Mutating a minibinder against a DUF2911 protein

The starting design is a helical minibinder of 94 residues that lays its fourth and fifth helices across the strands and loops of a DUF2911 domain-containing protein from Salinibacter altiplanensis. All structures and effects described here are likely but unverified predictions from a structural model.

Target sequence: MARAMAFIGDAYIHITYGRPLKRGRTIFGGLVGFDQLWAVGAHYASELFLTSPLNMGGTDVPSGAYSVFATPGASSWTLHLNSVLGMHQTDLYDPARDVLVVEVPVETLDEVTEALTIDFEHVDDGVDLRITWDQTRVRLPVRAPQRSR

Starting design: MSLREEFSKLSEKEKKELLEKTFNEVVERGKNLKGSSLEDLAKEVQILAEGKKQSPEMQRHFPRLFRKVVESSDDSMIDVMTKLMKIVVLLANQ

Folding the sequences together gives this model.
Amino acid sequence: MARAMAFIGDAYIHITYGRPLKRGRTIFGGLVGFDQLWAVGAHYASELFLTSPLNMGGTDVPSGAYSVFATPGASSWTLHLNSVLGMHQTDLYDPARDVLVVEVPVETLDEVTEALTIDFEHVDDGVDLRITWDQTRVRLPVRAPQRSR
Amino acid sequence: MSLREEFSKLSEKEKKELLEKTFNEVVERGKNLKGSSLEDLAKEVQILAEGKKQSPEMQRHFPRLFRKVVESSDDSMIDVMTKLMKIVVLLANQ
């Protein structure tokens, strides 16, 4: 299990996730099928935690804990934050419990990332949550909430 | 293995015991924190465990408490704090 964390002002965000290895397989479009829901990680869905509301991909998400899912496409992914915690893979996925559903573009990298890697990249107005595996990366912008204005 | 799966199998007494045990672990690991951070955390954990809402002042104060813990702690302290807050969320959502 791994953890990535960041601060946006006083707001704390972290994600805990399993780190599966590529091991010579084709990941997206192979091990993880296109247009199929995937619990980001290994065995258990990744879990996101935030201490304050944050704007994620254009939507204010309340403080709390959420499971993270993705539906990978060849050129974009749909990312889901879901209020059901502790889910093995996608066994208990309920779309009615999604608090965020957002499409993000795929970045194709020149180099292979062997282990699934989730991190935060600092940018001028917040951070980007990056999910990288094989030669694929997606980004979810994380910013101060719009309602705080 | 998931906390939600384990939690769902516990009696109400066992859930309260898990909360107390987890809180005591936070206190033990946080002995080096000074000031009101752990006292404020203890008060808020008790309020949430009783099914009550946090005050607006504490809603603003709680992220700063968590930040202080994160900045002064190792990964094991952050893990147990996260577990504590997940237990609180699970109790509140019943």

The binder's Phe66, Val70, Ile78 and Met85 cover a hydrophobic patch formed by the target's Met5, Phe7, Tyr12 and Phe49. Around it, binder side chains form salt bridges with the target's Arg3, Asp10 and Glu47. Each mutant is built on the baseline, the best design so far. Residues belong to the binder unless assigned to the target.

The first mutant is Phe66Tyr/Met85Ala/Val88Leu/Asn93Lys. Phe66 rests against the target's Tyr12, Phe49 and Thr51, Met85 shares that Phe49, and the other two make no lasting contact. The combination makes for a much worse predicted binder, with no reliable placement on the target. Adding a hydroxyl to the hydrophobic patch while shortening the methionine may spoil the fit.

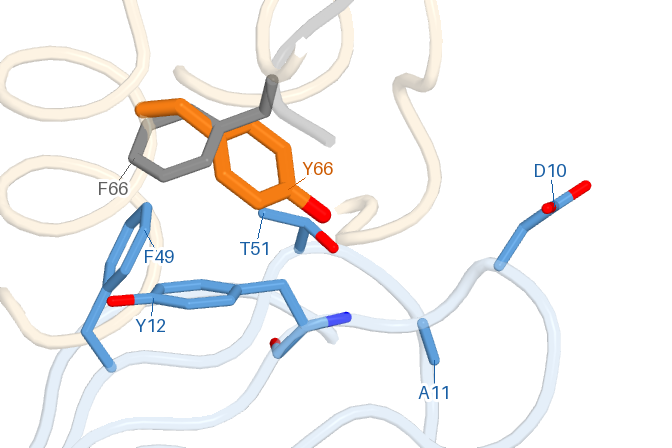
Phe66Tyr, laid onto the earlier pose near the target's Tyr12, Phe49 and Thr51, with the old side chain gray, the new one orange and target residues blue. Dashes in these pictures mark polar contacts in a single prediction; the text follows the consensus of the predictions, so the two can differ.

In Arg4Asn/Arg64Gln/Arg67Lys/Asp75Glu, Arg4 only grazes the target, Arg64 and Asp75 pair with its Asp10 and Arg3, and Arg67 touches its Phe7 and hydrogen-bonds to its Gly9 backbone. These substitutions reduce predicted affinity and leave the pose uncertain. Even lysine and glutamate, which preserve charge, alter the geometry that polar contacts need.

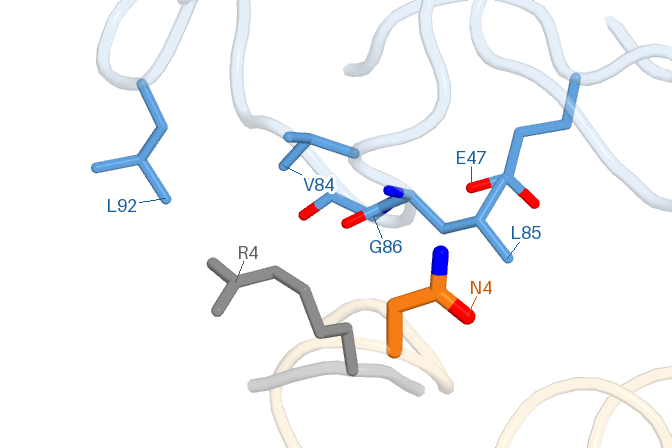
Arg4Asn, laid onto the earlier pose near the target's Val84, Leu85 and Leu92.

Arg4Ile/Arg64Thr/Phe66His/Lys86Arg changes Arg4, Arg64 and Phe66 again, along with Lys86, the partner of the target's Glu47. Predicted binding deteriorates sharply, and no dependable pose emerges. Polar histidine may stand in poorly for phenylalanine, and threonine cannot form a salt bridge.

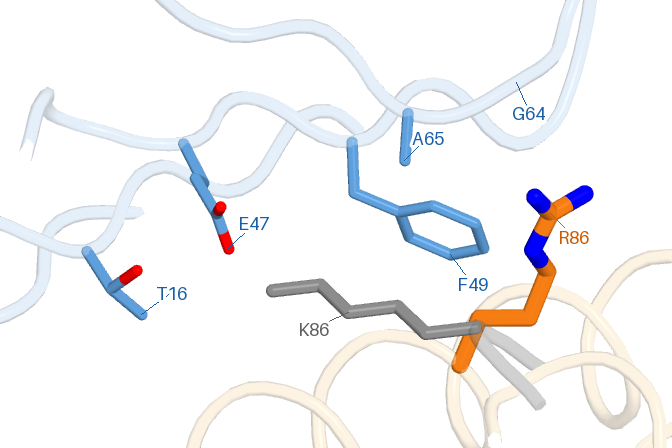
Lys86Arg beside the target's Glu47 and Phe49.

Arg4Phe/Arg64Lys/Met85Gln/Lys86Tyr replaces the loosely placed Arg4, the partners of the target's Asp10 and Glu47, and the methionine on its Phe49. The set greatly impairs modelled binding, again without a settled pose. Polar glutamine on an aromatic surface is one suspect among four.

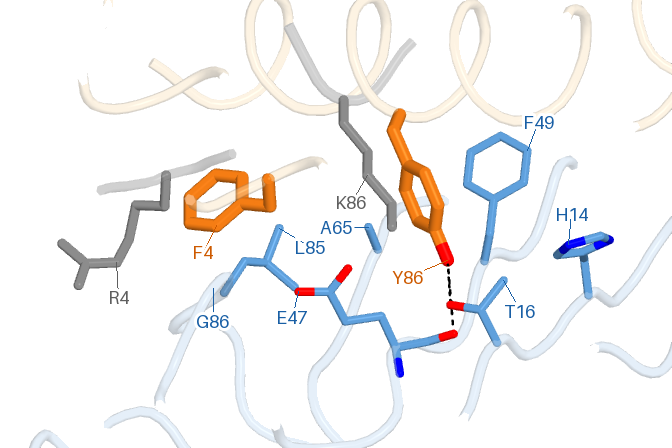
Lys86Tyr and Arg4Phe near the target's Glu47, Phe49 and Leu85.

Thr82Asn changes only the residue lying against the target's His14. The calculation suggests poorer binding, and the binder's position becomes uncertain. Threonine's compact, branched shape probably matters, since asparagine is also polar but does not substitute for it.

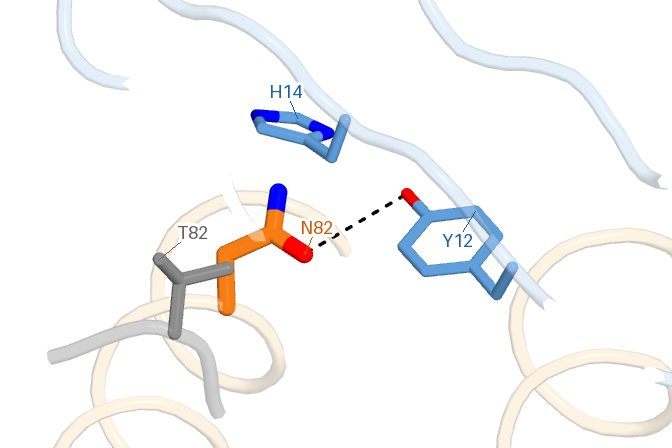
Thr82Asn beside the target's Tyr12 and His14.

In Arg4Phe/Glu5Leu/Pro63Leu/Lys86Leu, the original Arg4 brushes the target's Val84, Leu85 and Leu92, and Glu5 has no regular partner. Pro63 touches the target's Thr51, and Lys86 pairs with its Glu47. Relative to the baseline, the predicted interaction is far stronger, and all four mutations are carried forward.

The binder shifts. Phe4 settles against the target's Glu47, Ala65 and Leu85, while Leu5, Leu63 and Leu86 meet its Gly86, Thr51 and Phe49, respectively. Phe66 trades the target's Phe49 and Thr51 for its Phe7, and Thr82 gains a hydrogen bond to its Tyr12. Added nonpolar contact plausibly explains the gain, but no single mutation can be credited, and Arg4Phe also appeared in an unsuccessful set.

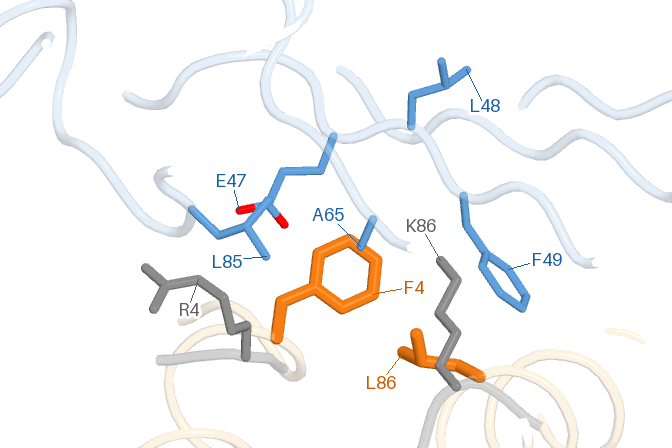
Arg4Phe and Lys86Leu near the target's Glu47, Phe49, Ala65 and Leu85, with the old binder laid onto the new pose.

Val80Pro alters a residue in the fifth helix with no persistent target contact. It makes for a much worse predicted binder. The proline stays off the target too, but Thr82 loses its hydrogen bond to the target's Tyr12. Proline lacks a backbone NH and probably distorts the helix that presents this threonine.

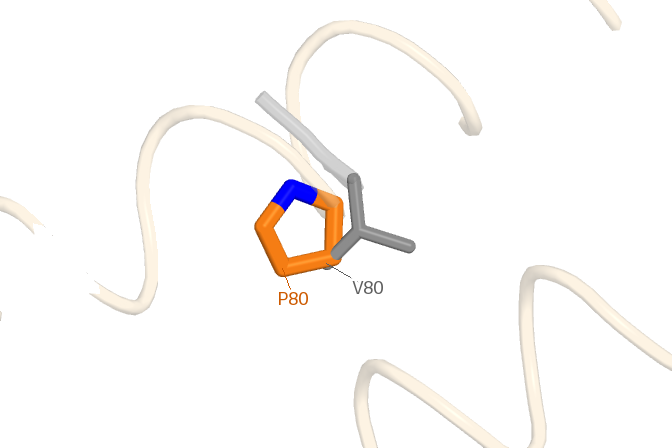
Val80Pro, with no target residue close enough to be drawn.

Leu86Lys restores the original residue where leucine now touches the target's Phe49. The substitution enhances predicted affinity and joins the baseline. Lysine keeps that contact without recovering its salt bridge to the target's Glu47, while Leu5 and Thr82 loosen from the target's Gly86 and Phe49. The contacts do not explain the gain, though a hydrocarbon stem with a water-loving tip may suit this spot.

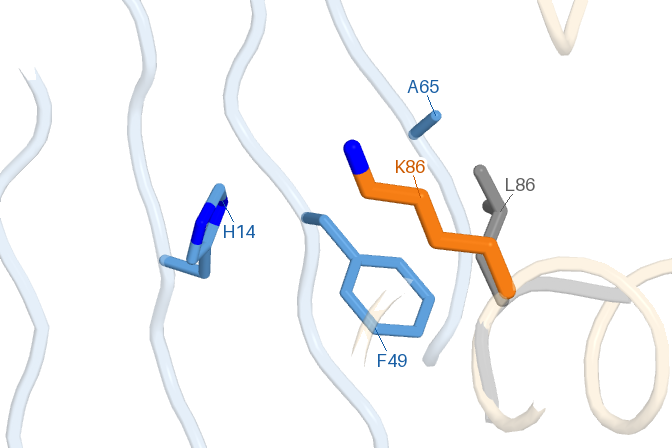
Leu86Lys near the target's His14, Phe49 and Ala65.

Thr82Phe replaces the threonine that now lies against the target's Tyr12 and His14 and hydrogen-bonds to the former. Modelled binding deteriorates greatly. The ring touches that tyrosine but loses the hydrogen bond and the histidine contact, and Arg67 gives up a salt bridge it had acquired with the target's Asp10. Together with the asparagine result, this points to a site that prefers a small hydroxyl-bearing side chain.

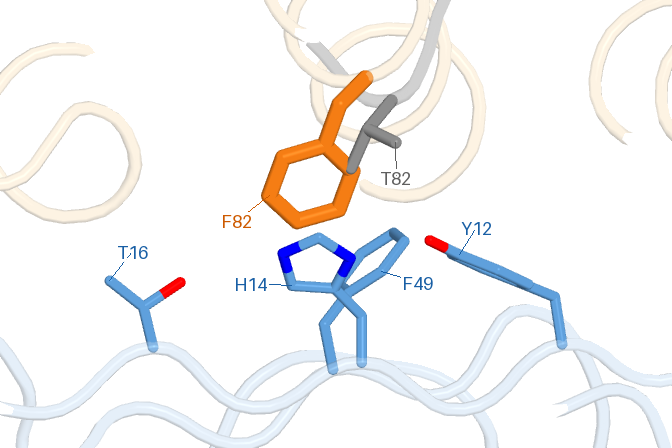
Thr82Phe near the target's Tyr12, His14 and Phe49.

Phe4Tyr/Leu63Tyr/Met85Val/Val89Ile changes Phe4, Met85 and Val89, which now all touch the target's Phe49, and Leu63 on its Thr51. The set severely impairs predicted binding. All four new residues make contact, but Tyr4 no longer reaches the target's Phe49, Val85 misses its Thr51, and Thr82 loses its hydrogen bond. Several modest changes of shape may add up to a poor fit.

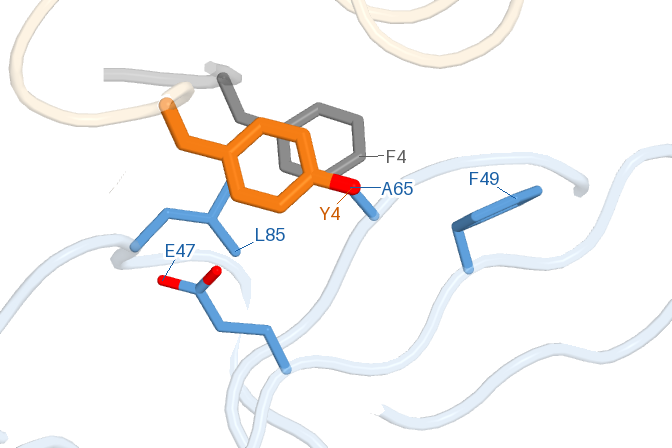
Phe4Tyr beside the target's Glu47, Phe49, Ala65 and Leu85.

Asp75Thr replaces a salt-bridge partner of the target's Arg3. The model suggests much poorer binding. Threonine makes no lasting contact, Ile78 leaves the target's Met5, and Arg64 and Arg67 lose their hold on its Asp10. The charge pair probably anchors this end of the helix and steadies neighbouring contacts.

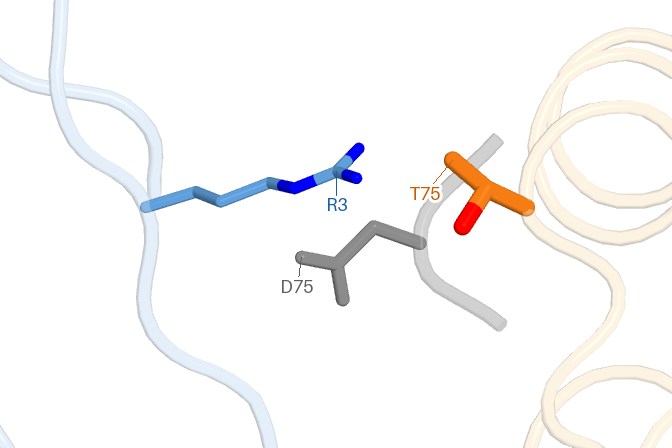
Asp75Thr beside the target's Arg3.

Leu5Glu reverts a residue that only skims the target's Leu85 and Gly86. The predicted interaction is neither stronger nor weaker, and the baseline keeps leucine. Glutamate makes the same glancing contacts, so side-chain chemistry seems to matter little here.

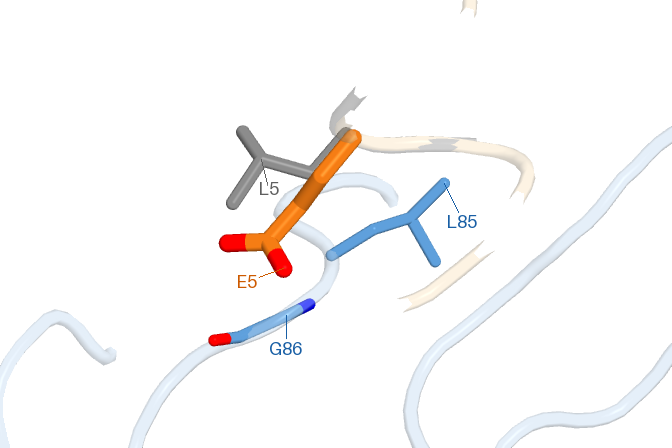
Leu5Glu near the target's Leu85 and Gly86.

Leu5Val/Arg64Gln/Val70Leu/Val89Leu changes that same edge residue, the arginine against the target's Asp10, and the valines on its Phe7 and on its Phe49 and Ser63. The result is a much worse predicted binder. Leu70 adds the target's Tyr12 and Leu89 reaches its Gly64, but Gln64 hardly meets its Asp10. Arg67 loses its salt bridge, and Asn93 its hydrogen bond to the target's Ser63 backbone. The larger leucines may prop the surfaces apart.

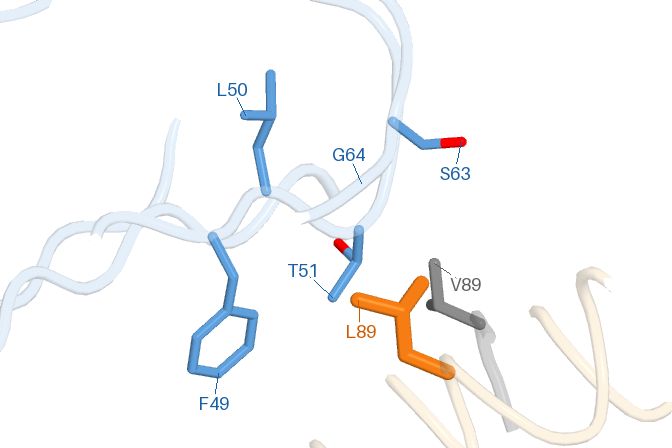
Val89Leu near the target's Phe49, Ser63 and Gly64.

In Met1Phe/Glu71Lys/Met85Lys/Val89Met, Met1 has no regular partner, Glu71 grazes the target's Phe7, and Met85 and Val89 cover its Phe49. These substitutions greatly reduce predicted affinity, leaving no trustworthy pose. Placing a charge at position 85, within the hydrophobic patch, is a plausible cause, though it is not isolated.

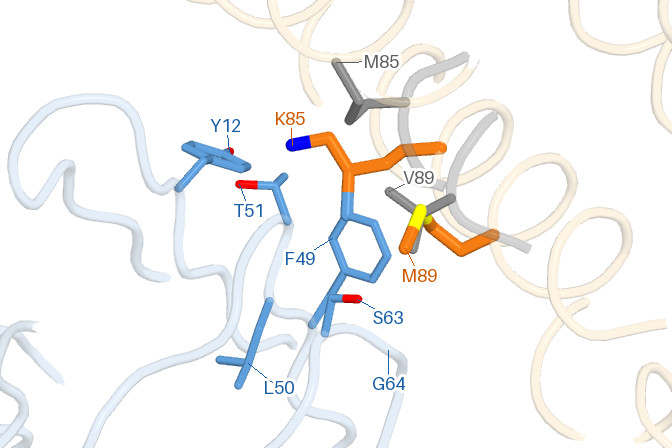
Val89Met and Met85Lys near the target's Tyr12, Phe49 and Thr51.

Ile78Met changes the residue resting on the target's Met5. Predicted binding deteriorates sharply. Methionine keeps that contact, yet Val70 leaves the target's Phe7, and both the Arg67 salt bridge and the Thr82 hydrogen bond disappear. Isoleucine's stiffer, branched shape may help set the spacing of the interface.

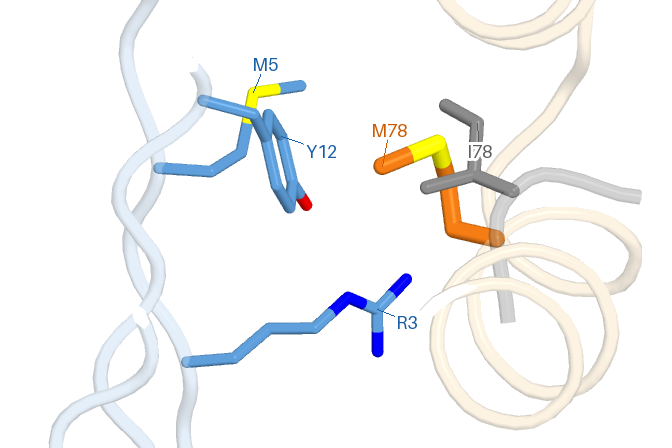
Ile78Met near the target's Arg3, Met5 and Tyr12.

Phe66Thr/Arg67Tyr/Asp75Ile/Asp79Gly replaces the ring on the target's Phe7 and Tyr12, the arginine at its Gly9 and Asp10, and both aspartates paired with its Arg3. The set severely impairs modelled binding, and no convincing pose remains. Losing aromatic contact and charge pairing together probably leaves too little to orient the binder.

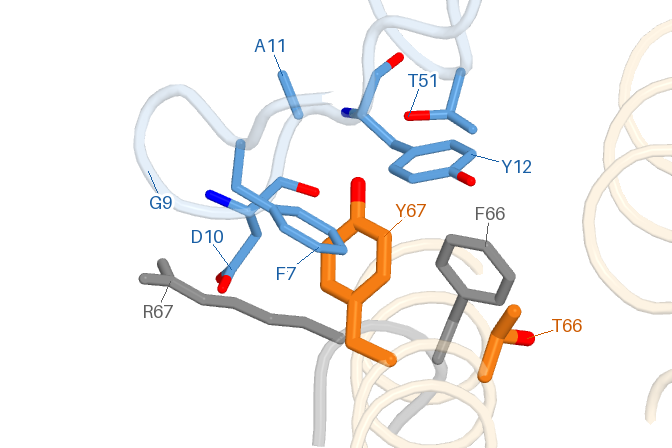
Arg67Tyr and Phe66Thr, laid onto the earlier pose near the target's Phe7, Asp10 and Tyr12.

Leu63Gln/Phe66Leu/Arg67Thr/Val70Ile alters the fourth helix, where Leu63 meets the target's Thr51 and the other three share its Phe7. The calculation suggests far poorer binding. The binder shifts, Thr67 finds no steady partner, Leu66 keeps only the target's Tyr12, and Gln63 moves to its Phe7. Phe4 also loses the target's Glu47, Phe49 and Ala65, suggesting that this helix positions distant contacts too.

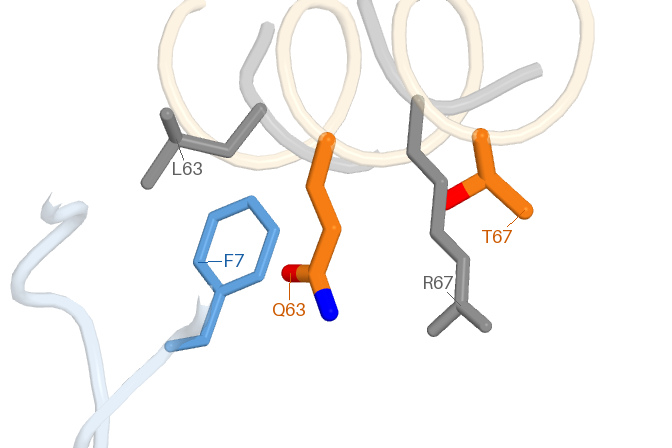
Leu63Gln and Arg67Thr near the target's Phe7, with the old binder laid onto the new pose.

Met85Trp enlarges the residue lying across the target's Phe49 and Thr51. Relative to the baseline, the predicted interaction is much weaker. Tryptophan keeps both contacts and adds the target's Tyr12, but Thr82 loses its hydrogen bond, and Arg64 and Arg67 disengage from the target's Asp10. The rigid ring probably fits less well than flexible methionine, despite touching more.

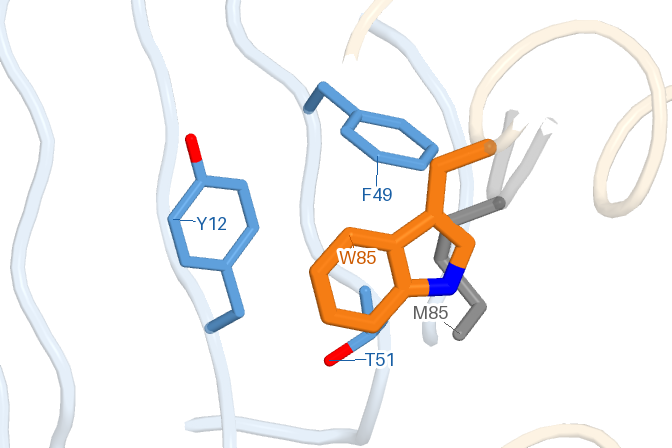
Met85Trp against the target's Tyr12, Phe49 and Thr51.

The best design overall is the starting sequence with Arg4Phe/Glu5Leu/Pro63Leu. It is predicted to bind far better than the start, through a confidently modelled interface.

Final design: MSLFLEFSKLSEKEKKELLEKTFNEVVERGKNLKGSSLEDLAKEVQILAEGKKQSPEMQRHFLRLFRKVVESSDDSMIDVMTKLMKIVVLLANQ

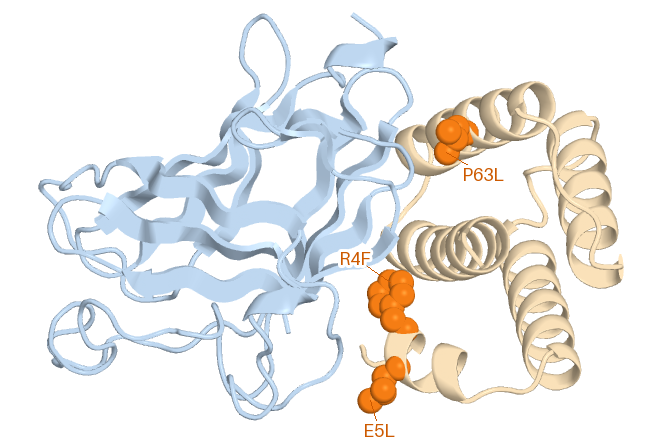
The final complex, with the target pale blue, the binder pale orange and side chains that differ from the start as orange spheres.

For this target, the predictions favor closely fitted hydrophobic side chains: Ile78 on the target's Met5, Phe66 and Val70 on its Phe7, and Met85 and Val89 on its Phe49. Phe4, beside the target's Ala65 and Leu85, and Leu63, on its Thr51, extend that surface, although their contributions are not separated. They also favor Asp75 and Asp79 facing the target's Arg3, Arg64 and Arg67 facing its Asp10, Thr82 hydrogen-bonded to its Tyr12, and Asn93 at its Ser63 backbone. Position 86 prefers lysine to leucine, while position 5 accepts leucine or glutamate.

The predictions argue against proline within the fifth helix, loss of the charge at position 75, methionine at 78, and added bulk at 82 or 85. A new contact is expected to help only when the surrounding hydrogen bonds and salt bridges can stay in place.